# A minibinder against RuvC

The target was the crossover junction endodeoxyribonuclease RuvC from Alphaproteobacteria, an enzyme that resolves Holliday junctions. The site covered its helical residues K109–V112, D120–L129 and H152, the adjoining loops, and a strand edge at R24 and L25.

Target sequence: MRVLGIDPGLERTGWGIIDHQGSRLTFIAAGVIKSKSTETMAVRLCRIDAELTKVIEAYKPDTAAIEETFVNTNSASSLKLGQARGVAILSPARFGLEVAEYAANTVKKSVVGAGHAAKDQVGMMIKVLLPTSGELEADAADALAVAICHAHHYKPHKI

Starting binder: NNKKFKALAEYTQKNAKDIDSTEVKRIKKGNYLIYIIYLDFKTKPDKILTLEFDKDGNLKKLEIR

Computed backbone of the complex, before any changes:
């Protein structure tokens, strides 16, 4: 089973691809989609969609997972994050992928056993679980953590 | 705690090019999370990592065999 994990953000969107077969976890690819605040919202959202589309076409994941983002106010930054997250859900959905959502604490608990563990512990654990990943930007590591979380929670229903 | 964890992450990163594959067994035992990680190397003997996390995410046990 090939899993796409996404850590959405307008300026930086992390993505990660793993294979999960029985007990075997394999790193496939990861990256970060970047945009500038000097670009229009439409250009930035189109870039997220275009780059996620390239990833999905290149790696052909079977399922996708996205970190659920906490939004506590209707601030401008919270709204922008919601727009980026919307595209990050839409892109894999347009390919017919099942898209699951996981809270940040669920992702952390799945990877290091506690939802309130130090954030740097998750990144270090990614290097342990996916040793062939090499050096990773933080957003890419976070996206791989989402993918691993989904692999641990995802159970195809009985035929 | 973090010192052991950092050393482990450095170990896997230093050996990444020689690692052929990994297998991960994840065991939840009450409030504890146990990882058993099998590192298959291309040029040297394989290694088994055992990590035990408590309910607060603290690494309580680290074993390399």
């Amino acid at each position: 089973m090939r899993v796409l994990g996404i850590d959405p953000g307008l300026e930086r969107t992390g993505w990660g691809i793993i294979d999960h077969q029985g007990s075997r976890l394999t790193f496939i690819a990861a990256g970060v989609i970047k945009s500038k605040s000097t670009e229009t919202m439409a250009v930035r959202l189109c870039r997220i969609d275009a780059e996620l589309t390239k990833v999905i076409e290149a790696y052909k994941p079977d399922t996708a997972a996205i970190e659920e983002t906490f939004v506590n106010t209707n601030s401008a930054s919270s709204l922008k994050l919601g727009q980026a997250r919307g595209v990050a859900i839409l892109s894999p959905a347009r390919f017919g992928l099942e898209v699951a959502e996981y809270a940040a604490n669920t992702v952390k608990k799945s990877v290091v056993g506690a939802g309130h563990a130090a954030k740097d512990q998750v990144g270090m654990m990614i290097k342990v679980l996916l040793p062939t990943s090499g050096e990773l930007e933080a957003d890419a590591a976070d996206a791989l953590a989402v993918a691993i979380c989904h692999a641990h929670h995802y159970k195809p229903h009985k035929i | 705690n973090n010192k052991k964890f950092k050393a482990l992450a450095e170990y896997t990163q230093k050996n990444a090019k020689d690692i052929d594959s990994t297998e991960v067994k994840r065991i939840k035992k009450g409030n504890y999370l146990i990882y058993i990680i099998y590192l298959d190397f291309k040029t040297k003997p394989d290694k088994i990592l055992t990590l035990e996390f408590d309910k607060d995410g603290n690494l309580k046990k680290l074993e390399i065999r």

The 65-residue binder met this site with a helix and three strands. Residues numbered above 100 belong to the target, and lower numbers belong to the binder unless marked otherwise. Each variant was compared with the baseline, the best design up to that point. No binding measurements were used here; every structure and outcome was a prediction.

## Helix 1 and the loops

L8K replaced a helix 1 leucine that rested against V128. In a word, the prediction was worse. No reliable pose emerged, so the new contacts were unknown, but a charged lysine was probably a poor partner for a nonpolar valine.

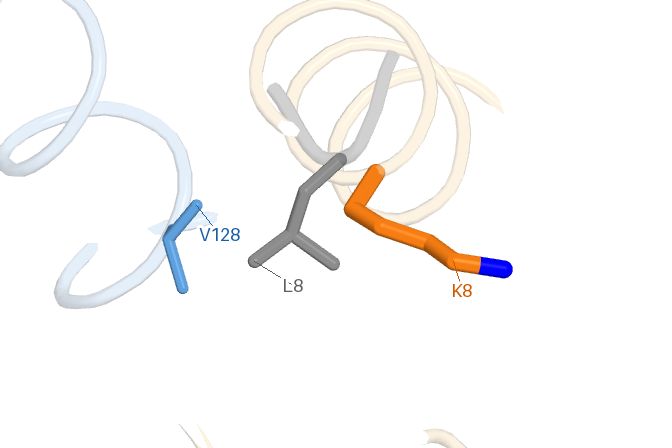
L8K near target V128, with the old side chain gray, the new one orange and target residues blue. Throughout, dashed lines are the polar contacts of just the one model drawn; some don't hold up in repeat predictions, and the text doesn't count them.

N2Y and K55D changed residues at the fringe: N2 grazed Q121, and K55 grazed G113 and A114. Introduced into the baseline, the pair produced no net change in predicted binding and was not kept. Y2 hydrogen-bonded to D120 and lay against M124, while D55 stayed peripheral. The added contacts brought no evident benefit.

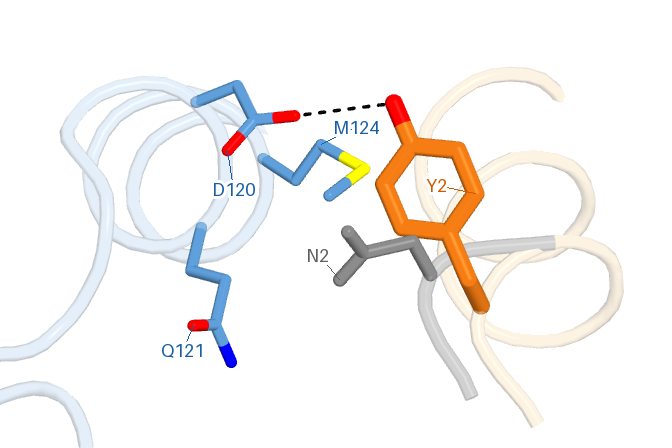
N2Y with target D120, Q121 and M124.

D56N removed the charge from a loop residue that brushed A114. Expected binding was on par with the baseline's, and D56 stayed. N56 hydrogen-bonded to H116 through its backbone, an interaction that needs no particular side-chain charge.

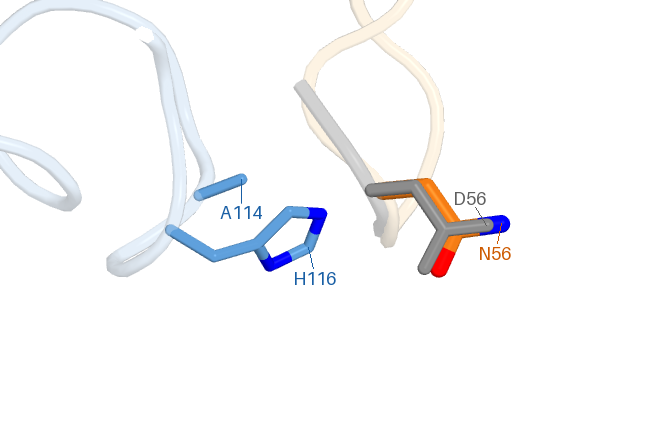
D56N with target A114 and H116.

Q13N shortened a glutamine lying against K127 and G134, while I19P replaced a loop isoleucine touching P131. The modelled association was disfavored relative to the baseline, and no pose could be trusted. Shorter reach at 13 or a stiffer backbone at 19 could have been responsible.

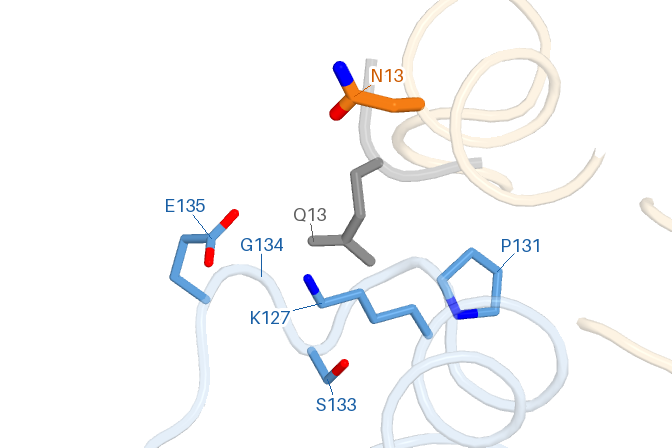
Q13N with target K127, P131, S133, G134 and E135.

## Strand 2 and the loop after strand 3

I37V trimmed a strand 2 isoleucine that packed against L129. The predicted effect was neutral, and I37 was retained. Valine only skimmed V128 and L129, suggesting that close packing here contributed little.

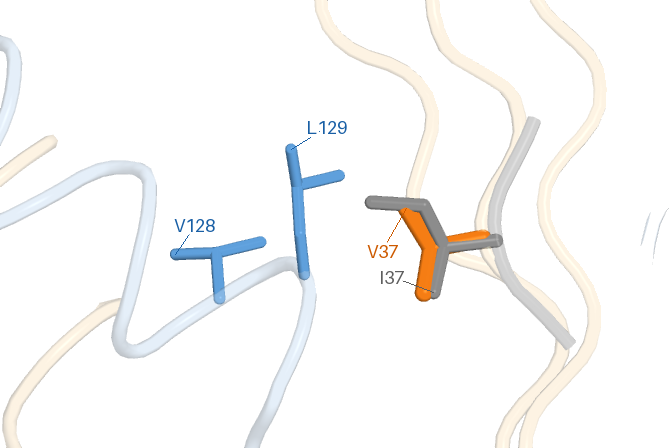
I37V with target V128 and L129.

Y35W enlarged a strand 2 tyrosine that hydrogen-bonded to the S110 and V111 backbones and touched V111, M125 and L129. It produced a large gain in predicted binding and became the baseline. W35 kept the V111 hydrogen bond and packed against M125, L129 and H152. The broader indole probably covered this largely nonpolar patch better while still donating a hydrogen bond. The gain came despite S21 losing its bond to target R24, and V24 its contact with L129.

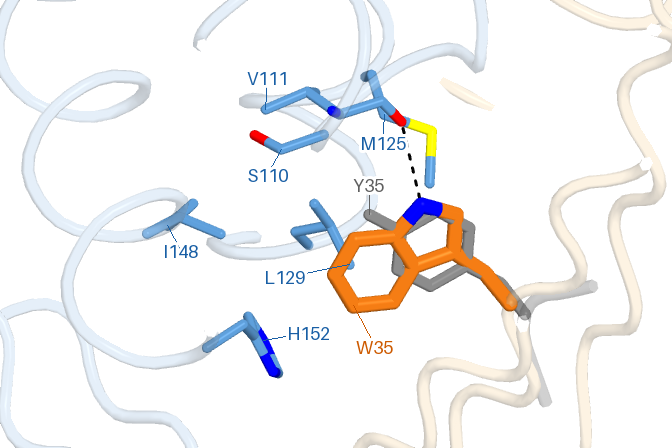
Y35W with target S110, V111, M125, L129, I148 and H152.

K6N and D56I were tried on the new baseline, where K6 lay against M124 and the D56 backbone bonded to H116. Expected binding was weaker. N6 still touched M124, but I56 lost the hydrogen bond and only grazed A114. A branched, nonpolar residue may have shifted the loop, although K6N could also have contributed.

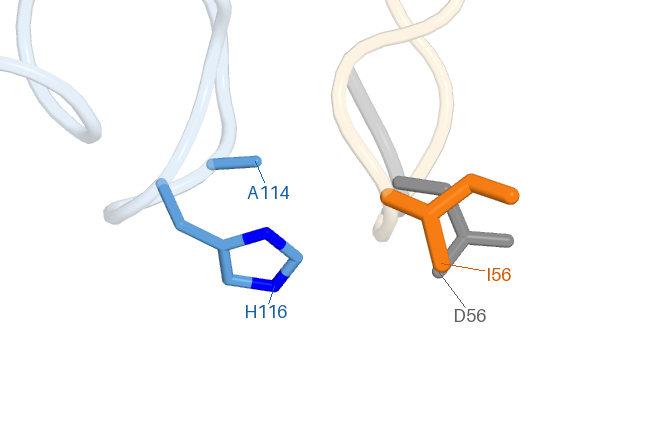
D56I with target A114 and H116.

D54E lengthened a loop aspartate in glancing contact with G113. The modelled association was strongly disfavored. E54 found no stable partner, and packing was lost at Q13, V24 and R26, although N2 and Q13 gained hydrogen bonds. The local contacts did not explain so large a drop; aspartate may have supported the loop's shape.

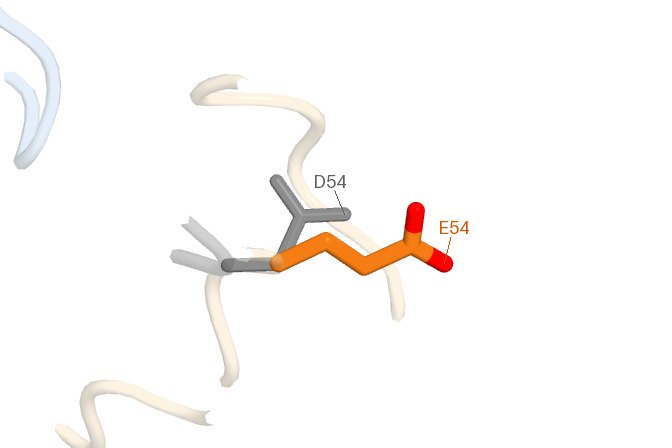
D54E, with no target residue near enough to be drawn.

## Around the target's Q121–L129 helix

F5A removed a ring that spanned Q121, M124 and M125. The prediction was worse. Alanine scarcely reached M124, and D56 lost its bond to H116. Methionines pack well against aromatic rings, and a methyl group probably left too much of them uncovered.

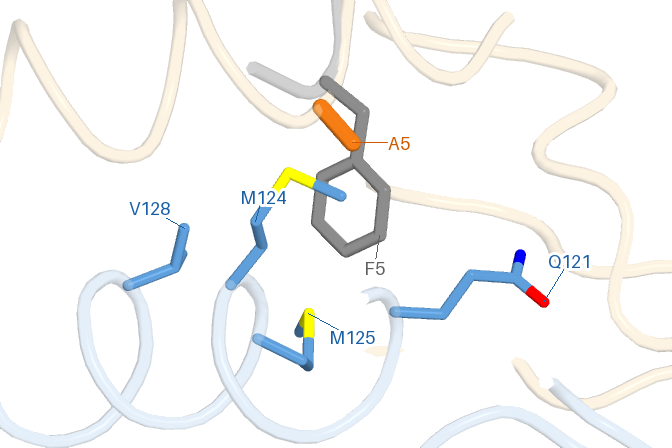
F5A with target Q121, M124, M125 and V128.

L33F replaced a strand 2 leucine that sat against V112 and G113. It produced a large loss in predicted binding. F33 touched only G113, and R26 lost its S110 backbone bond and H152 contact. The rigid ring probably fitted poorly and disturbed its neighbors, and a new salt bridge from E23 to target R24 did not compensate.

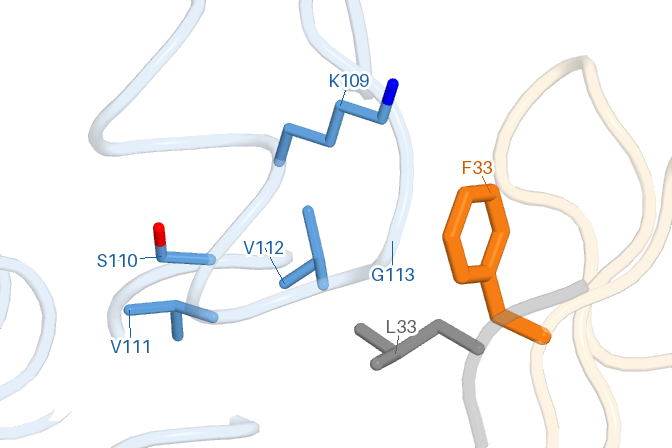
L33F with target K109, S110, V111, V112 and G113.

Q13R put a positive charge on a residue that lay against K127 and G134 and hydrogen-bonded to the P131 backbone. Binding was expected to be weaker than the baseline's. R13 formed a salt bridge with E135 but also came close to the positive K127. Repulsion and the lost backbone bond may have outweighed the new ion pair.

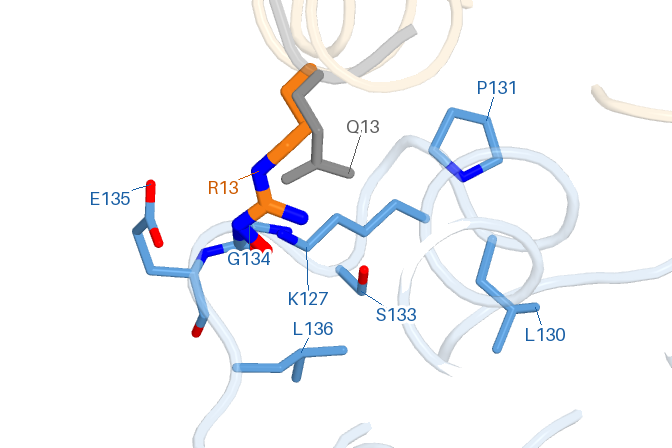
Q13R with target K127, L130, P131, S133, G134, E135 and L136.

F5Y and L8M changed the ring on Q121, M124 and M125 and the leucine on V128. The modelled association was heavily disfavored. Y5 gained a hydrogen bond to Q121 but left M125, while M8 still touched V128. The hydroxyl may have pulled the ring out of place, but the two changes were not tested separately.

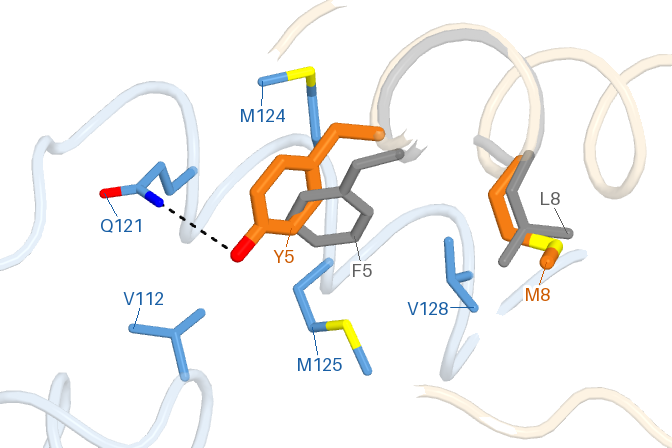
F5Y and L8M with target V112, Q121, M124, M125 and V128.

L51H replaced a strand 3 leucine that packed against M125. The prediction was much worse. Histidine hardly touched M125, L33 lost V112, and W35 lost its bond to V111. A flat, polar ring seemed ill suited to this nonpolar cluster.

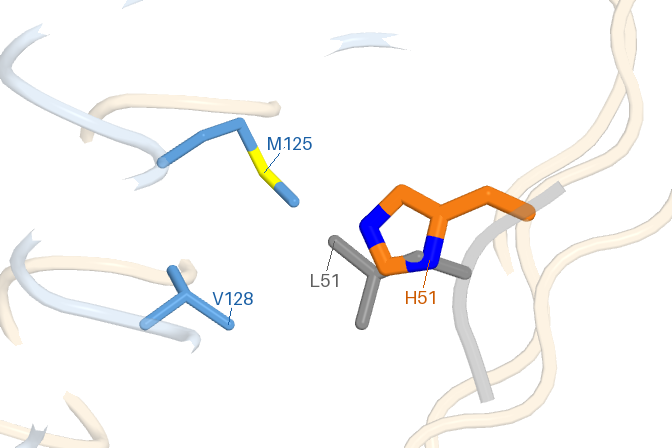
L51H with target M125 and V128.

## Strand 1 and its neighbors

I19V shortened the loop residue resting on P131. It produced no net change in predicted binding and was not adopted. V19 touched P131 and T132, and T22 also reached P131, so either branched side chain appeared adequate.

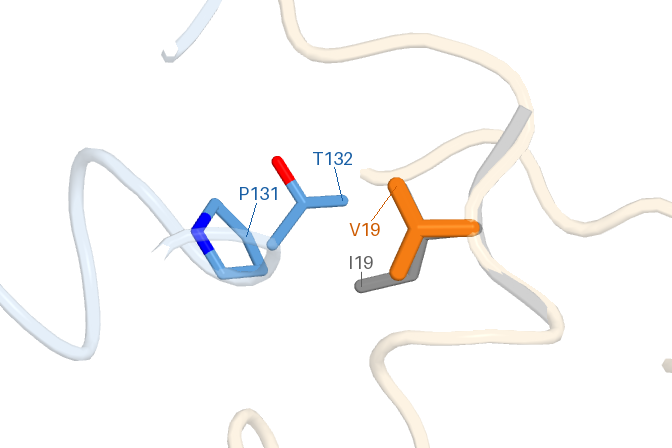
I19V with target P131 and T132.

E23D and R26E altered strand 1. E23 bonded to target S23 and packed against it and target R24, while R26 bonded to the S110 backbone and touched S110 and H152. Expected binding was far weaker. D23 kept its contacts and added a bond to the target R24 backbone, whereas E26 had no lasting contact. Glutamate cannot replace arginine as a hydrogen-bond donor, making R26E the likelier cause, though it was not isolated.

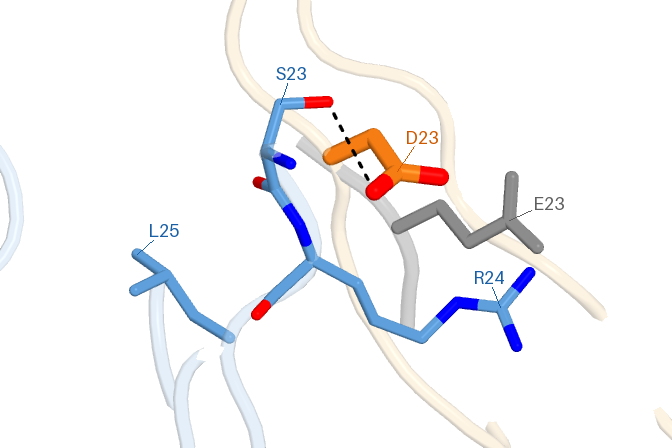
E23D with target S23, R24 and L25.

F5V and E23I replaced the ring over Q121, M124 and M125 and the glutamate beside target S23 and R24. The modelled association was strongly disfavored. V5 kept both methionines but lost Q121, I23 packed without a hydrogen bond, and T22 lost its backbone pairing with target L25. Reduced coverage at 5 would agree with F5A, although E23I may have shared the cost.

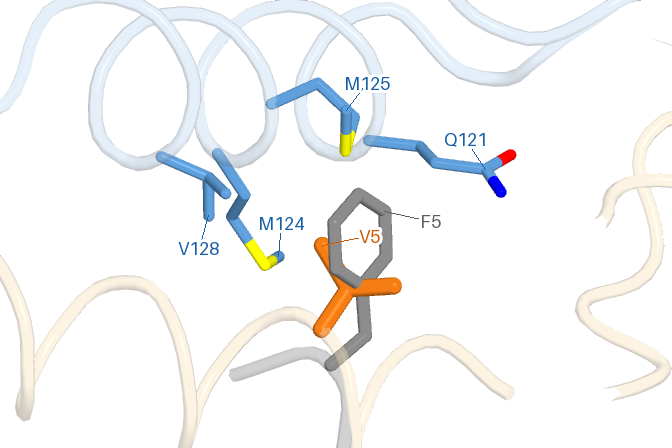
F5V with target Q121, M124, M125 and V128.

K28W replaced a strand 1 lysine with no consistent target contact. The prediction was better, and this variant became the baseline. W28 packed against K109 and G113, and R26 gained a further hydrogen bond to S110. The indole probably made use of the lysine's aliphatic stem and the open surface at glycine, while removing a positive charge near K109.

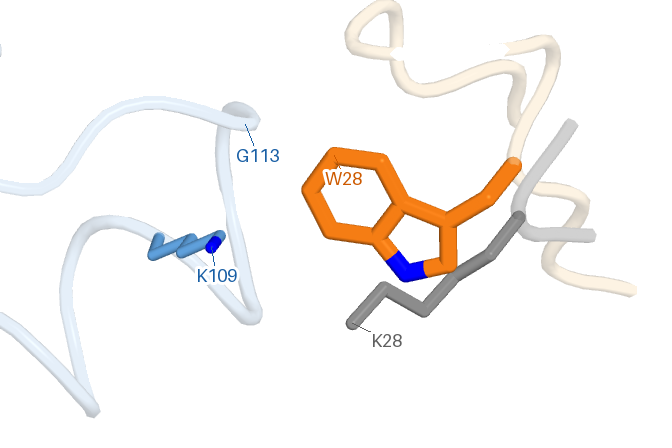
K28W with target K109 and G113.

T12V and E23Y came together. T12 bonded to the K127 backbone and touched V128 and P131, while E23 bonded to target S23 and lay against it and target R24. The pair produced a gain in predicted binding, and both were carried forward. Each new residue kept the packing but lost the hydrogen bond. Q13 gained bonds to the K127 and L130 backbones, and S21 to target R24. Valine plausibly suited its nonpolar neighbors and tyrosine the flat face of arginine, but neither could be credited alone.

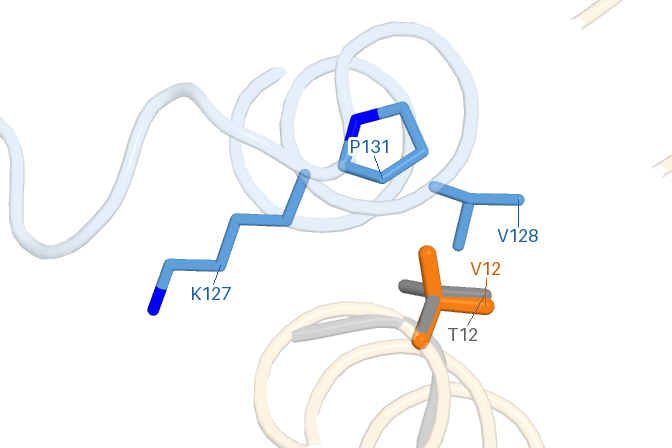
T12V with target K127, V128 and P131.

L51F enlarged the leucine on M125. Binding was expected to be weaker than the baseline's. F51 reached V128 as well as M125, but L8 lost V128, and Q13 and R26 each lost a hydrogen bond. The ring probably crowded its neighbors. Together with L51H, this suggested that shape mattered here as well as polarity.

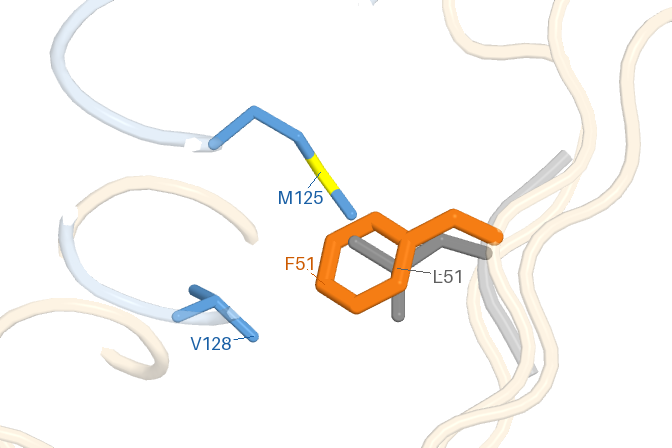
L51F with target M125 and V128.

## The interface as a whole

The best design carried Y35W, K28W, T12V and E23Y, and its predicted binding was far better than the starting binder's.

Final binder: NNKKFKALAEYVQKNAKDIDSTYVKRIWKGNYLIWIIYLDFKTKPDKILTLEFDKDGNLKKLEIR

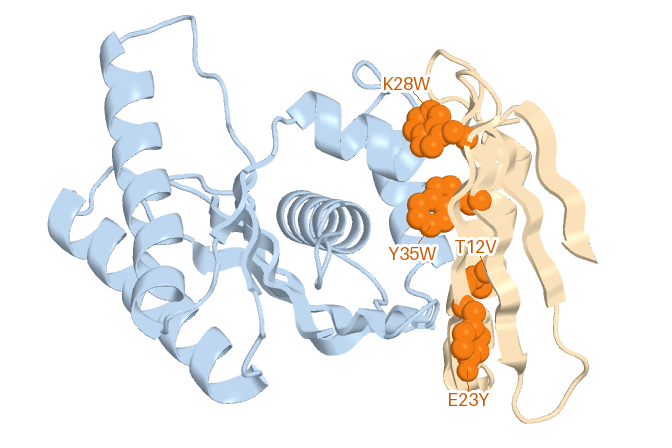
The final complex, with the target pale blue, the binder pale orange and the changed side chains as orange spheres.

The predictions favored well-fitted nonpolar side chains over the target's V112, M124, M125, V128 and L129: phenylalanine at 5, leucine at 8, 33 and 51, and above all tryptophan at 35, which also bonded to the V111 backbone. A second tryptophan at 28 suited K109 and G113, and V12 with Y23 was favored as a pair. Positions 19 and 37 tolerated either isoleucine or valine.

Around that core, the favored designs kept a neutral glutamine at 13 and an arginine at 26 to bond with the target's backbone, aspartate at 54, and backbone pairing between strand 1 and target S23 and L25. The predictions argued against positive charge at 8 or 13, shrinking F5, rings at 33 or 51, and lengthening D54. An extra hydrogen bond or salt bridge did not make up for disturbed packing.